The target is spermidine N(1)-acetyltransferase from Escherichia coli.

Target sequence: PSAHSVKLRPLEREDLRYVHQLDNNASVMRYWFEEPYEAFVELSDLYDKHIHDQSERRFVVECDGEKAGLVELVEINHVHRRAEFQIIISPEYQGKGLATRAAKLAMDYGFTVLNLYKLYLIVDKENEKAIHIYRKLGFSVEGELMHEFFINGQYRNAIRMCIFQHQYLAEHKTPGQTLLKPTAQ

Starting minibinder sequence: SLLELLSPGGMSPEEAEREAELFLDALEELPDRDAIYAYSLVQRAARRGTPESYRELERELLQAADSVEDPTARRVFRIFARFARRYAERAAAR

The predicted pose of the binder on its target:
Amino acid sequence: PSAHSVKLRPLEREDLRYVHQLDNNASVMRYWFEEPYEAFVELSDLYDKHIHDQSERRFVVECDGEKAGLVELVEINHVHRRAEFQIIISPEYQGKGLATRAAKLAMDYGFTVLNLYKLYLIVDKENEKAIHIYRKLGFSVEGELMHEFFINGQYRNAIRMCIFQHQYLAEHKTPGQTLLKPTAQ
Amino acid sequence: SLLELLSPGGMSPEEAEREAELFLDALEELPDRDAIYAYSLVQRAARRGTPESYRELERELLQAADSVEDPTARRVFRIFARFARRYAERAAAR
Repeated sequence: PSAHSVKLRPLEREDLRYVHQLDNNASVMRYWFEEPYEAFVELSDLYDKHIHDQSERRFVVECDGEKAGLVELVEINHVHRRAEFQIIISPEYQGKGLATRAAKLAMDYGFTVLNLYKLYLIVDKENEKAIHIYRKLGFSVEGELMHEFFINGQYRNAIRMCIFQHQYLAEHKTPGQTLLKPTAQ
Repeated sequence: SLLELLSPGGMSPEEAEREAELFLDALEELPDRDAIYAYSLVQRAARRGTPESYRELERELLQAADSVEDPTARRVFRIFARFARRYAERAAAR
């Protein structure tokens, strides 16, 4: 069994250089770097604009105390109780099951702390690895988004997948109902 | 889907499902870039569906295994190459 400790903690300003260094895929850049980016200063300004935005929650994934990725809950709608889930794992930490473990922690937070009814995500239709991980976590396909992204000179289709609170809670009867714990305490 | 790519290959539905699950579980052990690459190679071979296309797949996966630094990824590429060899044998037997 894996001995690695995997935790989520809130994103802090001190993490922005790490975020800047992550690959610039659509999920990391969707709400902060929609346009070509160039400078760390621009990310810092975006952080200051969004730090009080209650429709967004961002977490650093830690593996054995080291930064291993970023998890986001965005488009949080408290009236309809839904949010979009996104995750990126640093390349050197990929292939170690961290995406699954981090996603479970984020789902715990979304379904039990934020009391969301629905979590959804958007994933490249050709990303069978991620789709497989999400299916094992209980997500189901609810639609296909035609030409959702324009990346590297090509339009890309995406699949939208979702999971509901009752499905998640039915599968997690004990410690999986525990709220996320701040690592800074 | 991988299951759709494997289904006409002379396997029972149960066998095809088990094979697809094993392959997808192995993809989870690869970094995203390597997983995308591996899946693209499988798709190309399966579209042709000939013994030769699967032997080409085997060779490409072994070359990928030799080129990666990560021991886990190397092992996974070699596992995929053995799947490709088995599929070449199945395609030749038809």

All structures and outcomes described here are computed, and none has been measured experimentally.

## Mutant 1: Leu24Phe and Pro31Ser

Binder Leu24, in helix 2, rests against target His132, while Pro31, in the following loop, grazes target Gln94, Gly95 and Lys129. If the binder takes on Leu24Phe and Pro31Ser, its engagement with the target is predicted to be impaired. No reliable pose emerges, and the starting design is kept. The phenyl ring may crowd His132, or serine may loosen a loop that proline stiffens.

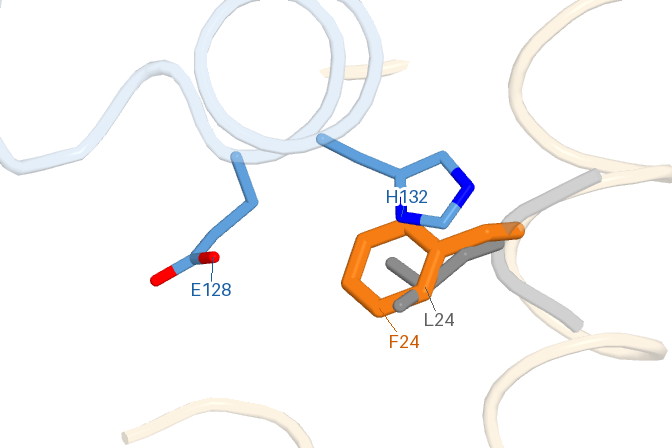
Leu24Phe near target Glu128 and His132, with the old side chain in gray, the new one in orange and target residues in blue. In every panel, a dashed line is a polar contact in that particular model; a bond that most other predictions lack is treated as absent in the text.

## Mutant 2: Tyr39Phe and Arg90Ala

Binder Tyr39, in helix 3, lies against target Glu128, whereas Arg90, in helix 5, makes no lasting contact. Tyr39Phe with Arg90Ala is a predicted loss for binding. The binder cannot be placed with confidence, and both swaps are dropped. Removing a hydroxyl beside an acidic residue may be unfavorable, although Arg90Ala could also contribute.

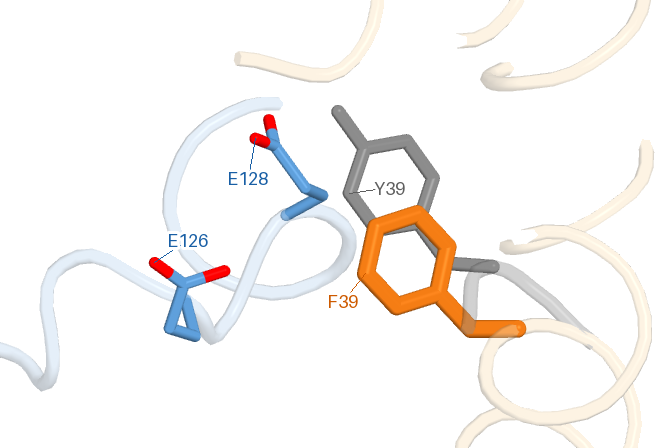
Tyr39Phe with target Glu126 and Glu128.

## Mutant 3: Asp32Glu and Pro71Glu

Binder Asp32, in helix 3, forms a salt bridge with target Lys129 and meets target Gln94 through packing and a backbone hydrogen bond. Pro71, in helix 5, has no steady partner. The binder carrying Asp32Glu and Pro71Glu is predicted to bind far less well than the starting design. Its pose is uncertain. Glutamate keeps the charge, so its extra methylene may spoil a close fit, though losing the proline could also affect the fold.

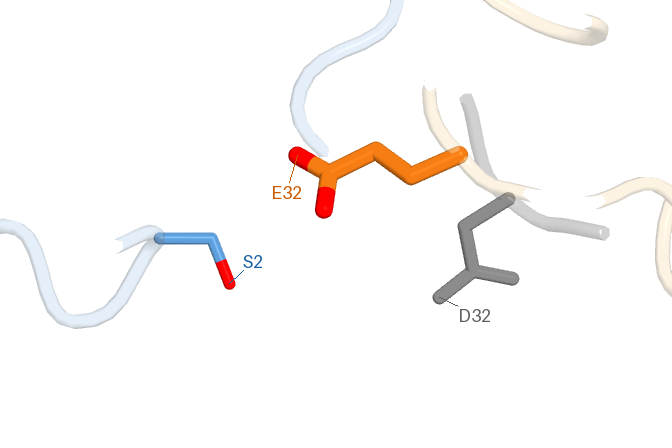
Asp32Glu with target Ser2, the old binder overlaid on the new pose.

## Mutant 4: Glu28Thr and Glu29Tyr

In binder helix 2, Glu28 lies against target His132 and Ile133, hydrogen-bonds to that histidine and forms a salt bridge with target Lys136. Its neighbor Glu29 only brushes target Gly95. With Glu28Thr and Glu29Tyr, engagement is expected to be enhanced, and this becomes the best design so far.

Thr28 retains only the packing against Ile133, and Tyr29 still just brushes Gly95. Target Lys136 also loses its salt bridge with binder Asp25 and gains one with binder Glu21. These contacts do not readily explain the improvement.

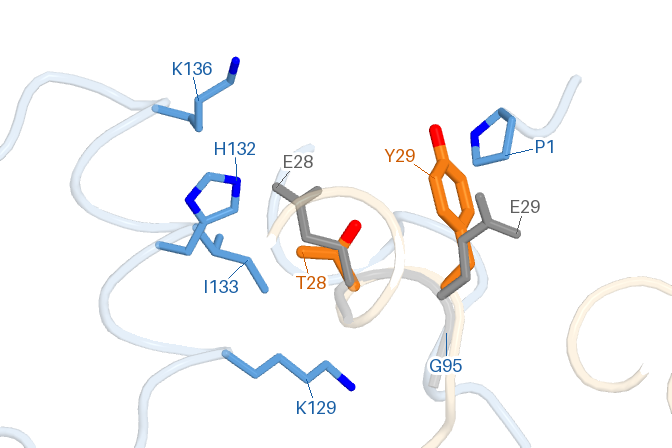
Glu28Thr and Glu29Tyr with target Gly95, Lys129, His132, Ile133 and Lys136.

## Mutant 5: Leu3Ile and Tyr39Ser

Binder Leu3, in helix 1, has no regular contact with the target, and Tyr39 leans on target Glu128. Leu3Ile with Tyr39Ser is a computed gain for binding, and both swaps are carried forward.

Ile3 remains uninvolved, Ser39 scarcely reaches Glu128, and binder Asp25 recovers its salt bridge with target Lys136. Serine, unlike phenylalanine, preserves a hydroxyl, so polarity may matter more than a ring at position 39. The share due to Leu3Ile is unknown.

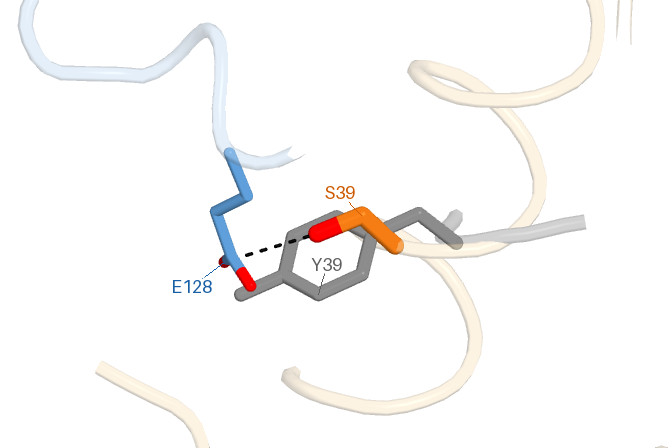
Tyr39Ser with target Glu128.

## Mutant 6: Thr28Glu, Asp32Arg and Gln43Ser

In the best design so far, Thr28 touches target Ile133, Asp32 engages target Gln94 and Lys129, and Gln43, in helix 3, hydrogen-bonds to target Glu128. The binder carrying Thr28Glu, Asp32Arg and Gln43Ser falls far short of that design in predicted binding. It has no dependable pose and is set aside. Arginine puts a positive charge where an acid paired with Lys129, making repulsion a plausible cause.

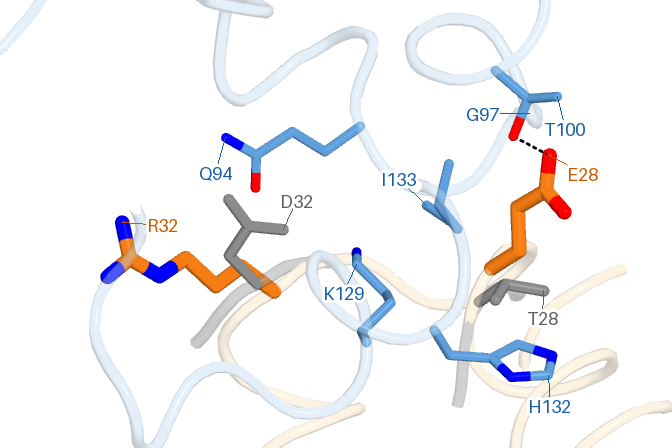
Thr28Glu and Asp32Arg with target Gln94, Lys129, His132 and Ile133.

## Mutant 7: Leu27Gln and Asp32His

Binder Leu27, in helix 2, packs against target Lys129, the lysine that pairs with binder Asp32. If the binder takes on Leu27Gln and Asp32His, its engagement is predicted to be severely impaired. The new contacts cannot be assigned reliably. The lysine probably loses both a nonpolar neighbor for its hydrocarbon stem and a negative partner for its charged tip.

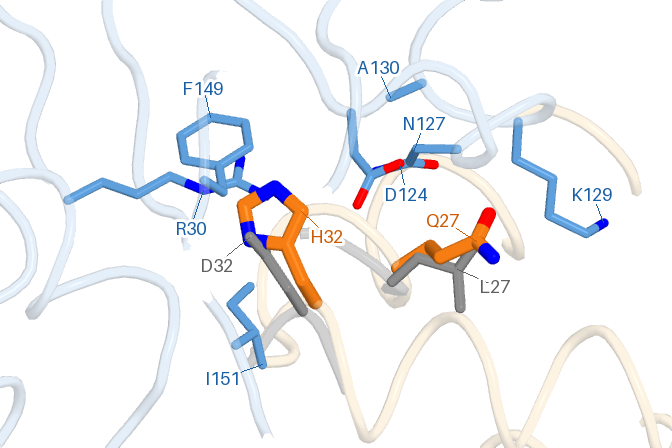
Leu27Gln and Asp32His with target residues including Asp124, Asn127 and Lys129, the old binder overlaid on the new pose.

## Mutant 8: Leu27Trp and Leu30Tyr

Both binder leucines meet target Lys129, Leu27 by packing and the loop residue Leu30 through a backbone hydrogen bond. Leu27Trp with Leu30Tyr is a large predicted loss for binding. No convincing arrangement is found. A backbone bond needs no particular side chain, but two bulky rings may distort the segment that positions it.

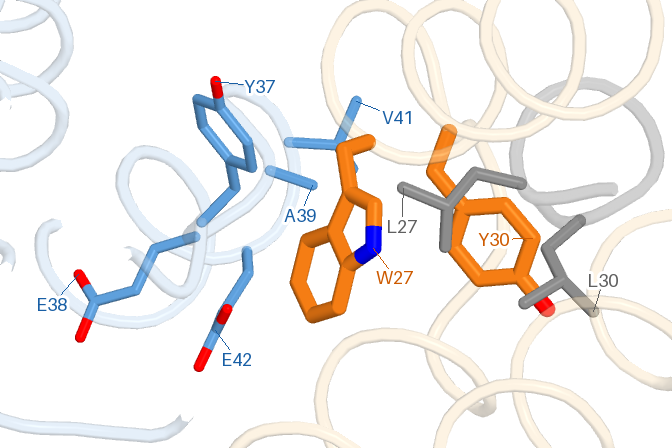
Leu27Trp and Leu30Tyr with target Tyr37, Glu38, Val41 and Glu42, the old binder superimposed on the new pose.

## Mutant 9: Leu24Thr and Thr28Trp

Binder Leu24 and Thr28, one helical turn apart, sit against target His132 and Ile133, respectively. Carrying Leu24Thr and Thr28Trp, the binder greatly underperforms the best design so far in modelled binding. Its placement is unresolved. Threonine may cover His132 less well than leucine, and tryptophan may be too large to fit between the helices.

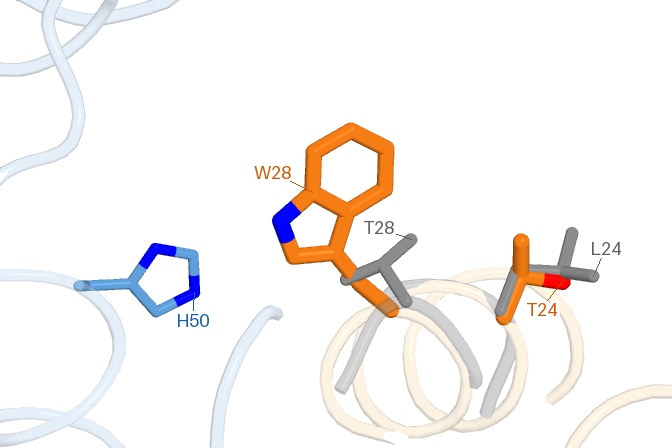
Leu24Thr and Thr28Trp with target His50, the old binder overlaid on the new pose.

## Mutant 10: Leu2Tyr, Phe23Tyr and Asp25Asn

Binder Leu2, in helix 1, grazes target Glu128. In helix 2, Phe23 has no steady contact, while Asp25 hydrogen-bonds to target His132 and pairs with target Lys136. With Leu2Tyr, Phe23Tyr and Asp25Asn, engagement is expected to be greatly impaired. No trustworthy pose results. Asparagine can hydrogen-bond but cannot form a salt bridge, so the lost charge is a possible cause, though either tyrosine may contribute.

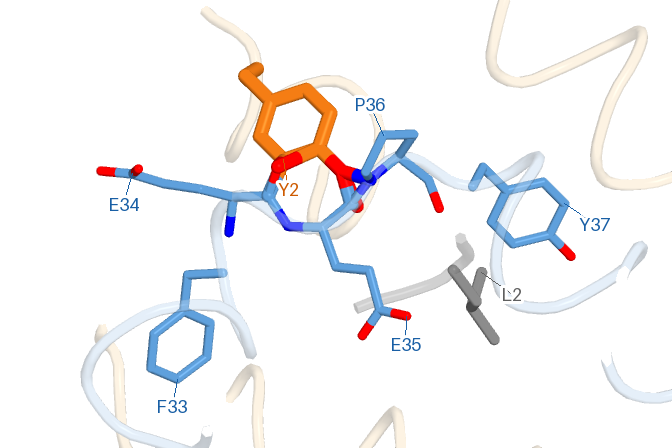
Leu2Tyr with target Phe33 through Tyr37, the old binder superimposed on the new pose.

## Mutant 11: Thr28Glu, Asp32Lys and Glu69Ser

Binder Thr28 contacts target Ile133, Asp32 contacts target Gln94 and Lys129, and the loop residue Glu69 has no consistent partner. Combining Thr28Glu, Asp32Lys and Glu69Ser is a large computed loss for binding. The complex is too uncertain to yield contacts. As with arginine, a positive charge at position 32 probably replaces attraction to Lys129 with repulsion.

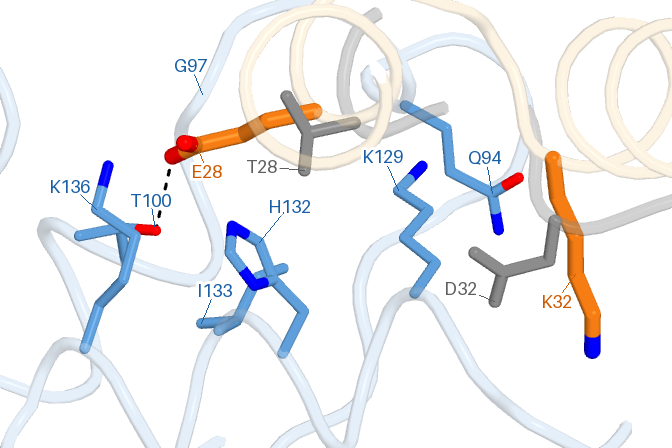
Thr28Glu and Asp32Lys with target Gln94, Lys129, His132, Ile133 and Lys136.

## Mutant 12: Leu24Phe and Asp32Glu

Binder Leu24 lies against target His132, and Asp32 spans target Gln94 and Lys129. The binder carrying Leu24Phe and Asp32Glu is predicted to bind far more poorly than the best design so far, which remains mutant 5. Again no pose is secure. Each swap enlarges a side chain while conserving its character, and each has now appeared in two unfavorable mutants, suggesting that size matters at one or both sites.

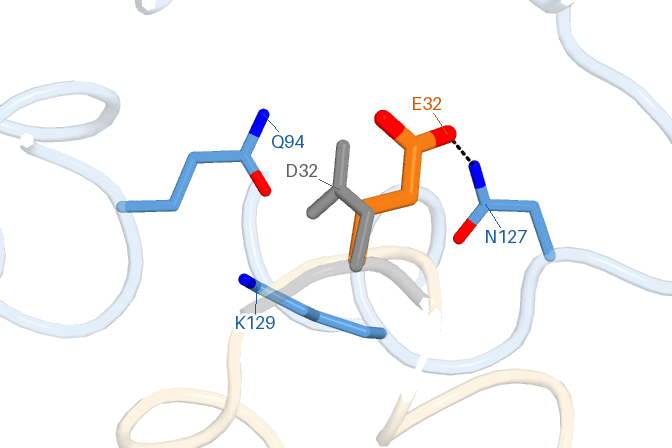
Asp32Glu with target Gln94, Asn127 and Lys129.

## Mutant 13: Glu17Asn and Gln43Ser

Binder Glu17, in helix 2, makes no lasting contact, whereas Gln43 hydrogen-bonds to target Glu128. If the binder takes on Glu17Asn and Gln43Ser, its engagement is predicted to be roughly preserved, and the swaps are not adopted. Neither new residue holds a contact with the target. The Gln43 bond therefore seems dispensable, perhaps because water can replace it, and its removal is unlikely to explain mutant 6.

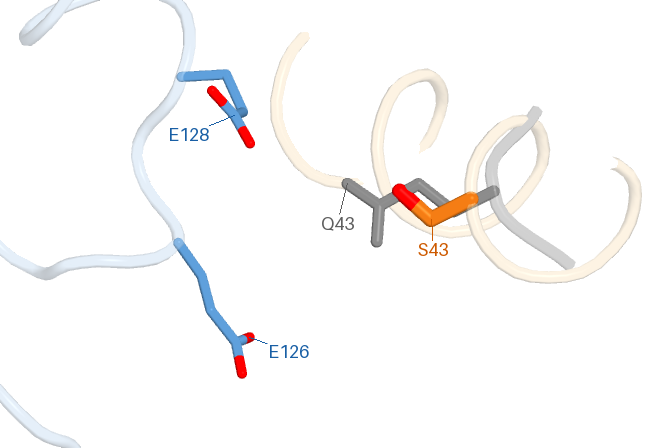
Gln43Ser with target Glu126 and Glu128.

## Mutant 14: Thr28Glu, Tyr29Glu and Tyr87Trp

Binder Thr28 rests on target Ile133, Tyr29 skims target Gly95, and Tyr87, in helix 5, has no steady contact. Together, Thr28Glu, Tyr29Glu and Tyr87Trp are a predicted gain for binding, and all three are carried forward.

Glu28 again packs against target His132 and Ile133, hydrogen-bonds to the histidine and pairs with target Lys136. Glu29 only skims Gly95, and Trp87 finds no regular partner. The restored contacts may help, which points toward the Asp32 swaps as the trouble in mutants 6 and 11. However, the opposite swaps at positions 28 and 29 are favorable in mutant 4, so this gain may depend on Trp87 or on the swaps from mutant 5.

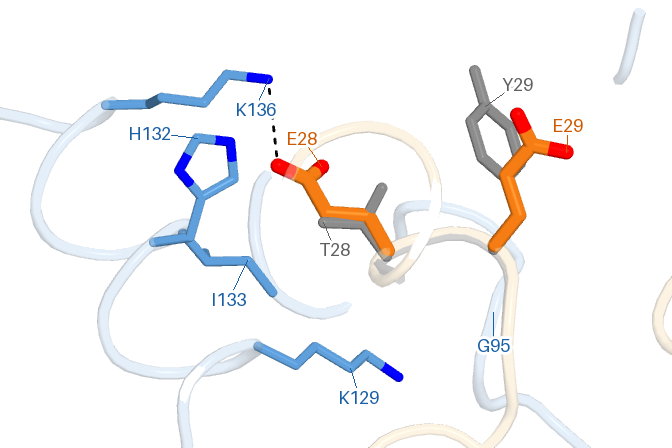
Thr28Glu and Tyr29Glu with target Gly95, Lys129, His132, Ile133 and Lys136.

## Mutant 15: Leu27Ile and Glu28Asp

Binder Leu27 lies against target Lys129, and Glu28 reaches target His132, Ile133 and Lys136. With Leu27Ile and Glu28Asp, the binder trails the best design so far by a wide margin in computed binding. Its position on the target is uncertain. Aspartate may hold its charge too close to the backbone to reach glutamate's partners, and isoleucine may fit Lys129 poorly. Both also favor helices less than the residues they replace.

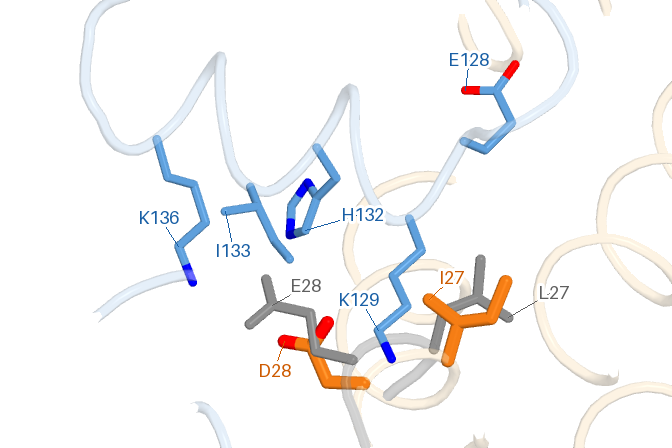
Leu27Ile and Glu28Asp with target Glu128, Lys129, His132, Ile133 and Lys136.

## The final design and the target's preferences

The best design overall is mutant 14, which is predicted to bind far better than the start, with moderate confidence in its modelled interface. Because positions 28 and 29 revert to glutamate, it differs from the start only by Leu3Ile, Tyr39Ser and Tyr87Trp.

Final sequence: SLIELLSPGGMSPEEAEREAELFLDALEELPDRDAIYASSLVQRAARRGTPESYRELERELLQAADSVEDPTARRVFRIFARFARRWAERAAAR

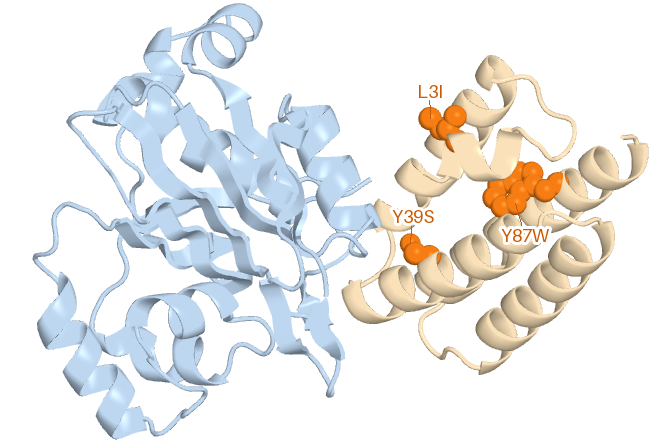
The final complex, with the target in pale blue, the binder in pale orange and side chains that differ from the start as orange spheres.

The predictions favor a binder that meets the target helix from Glu128 to Lys136 with precisely placed acids and modestly sized nonpolar side chains. The strongest case is binder Asp32, which pairs with target Lys129 and hydrogen-bonds to the target loop at Gln94: every mutant replacing it fares far worse. Binder Asp25 and Glu28 engage target His132 and Lys136, although threonine is also accommodated at position 28. Binder Leu24 covers His132, Leu27 and Ala35 pack against Lys129, and Leu30 adds a backbone hydrogen bond to that lysine. Binder Ser39 and Gln43 both hydrogen-bond to target Glu128 in the final model; a hydroxyl seems preferred at position 39, while Gln43 appears replaceable.

The predictions disfavor a longer or positive residue at binder position 32, loss of the charge at 25, aspartate at 28, aromatic bulk at 24, 27, 28 or 30, and even modest departures from leucine at 24 and 27. Since every mutant combines swaps, these preferences for individual positions remain inferences.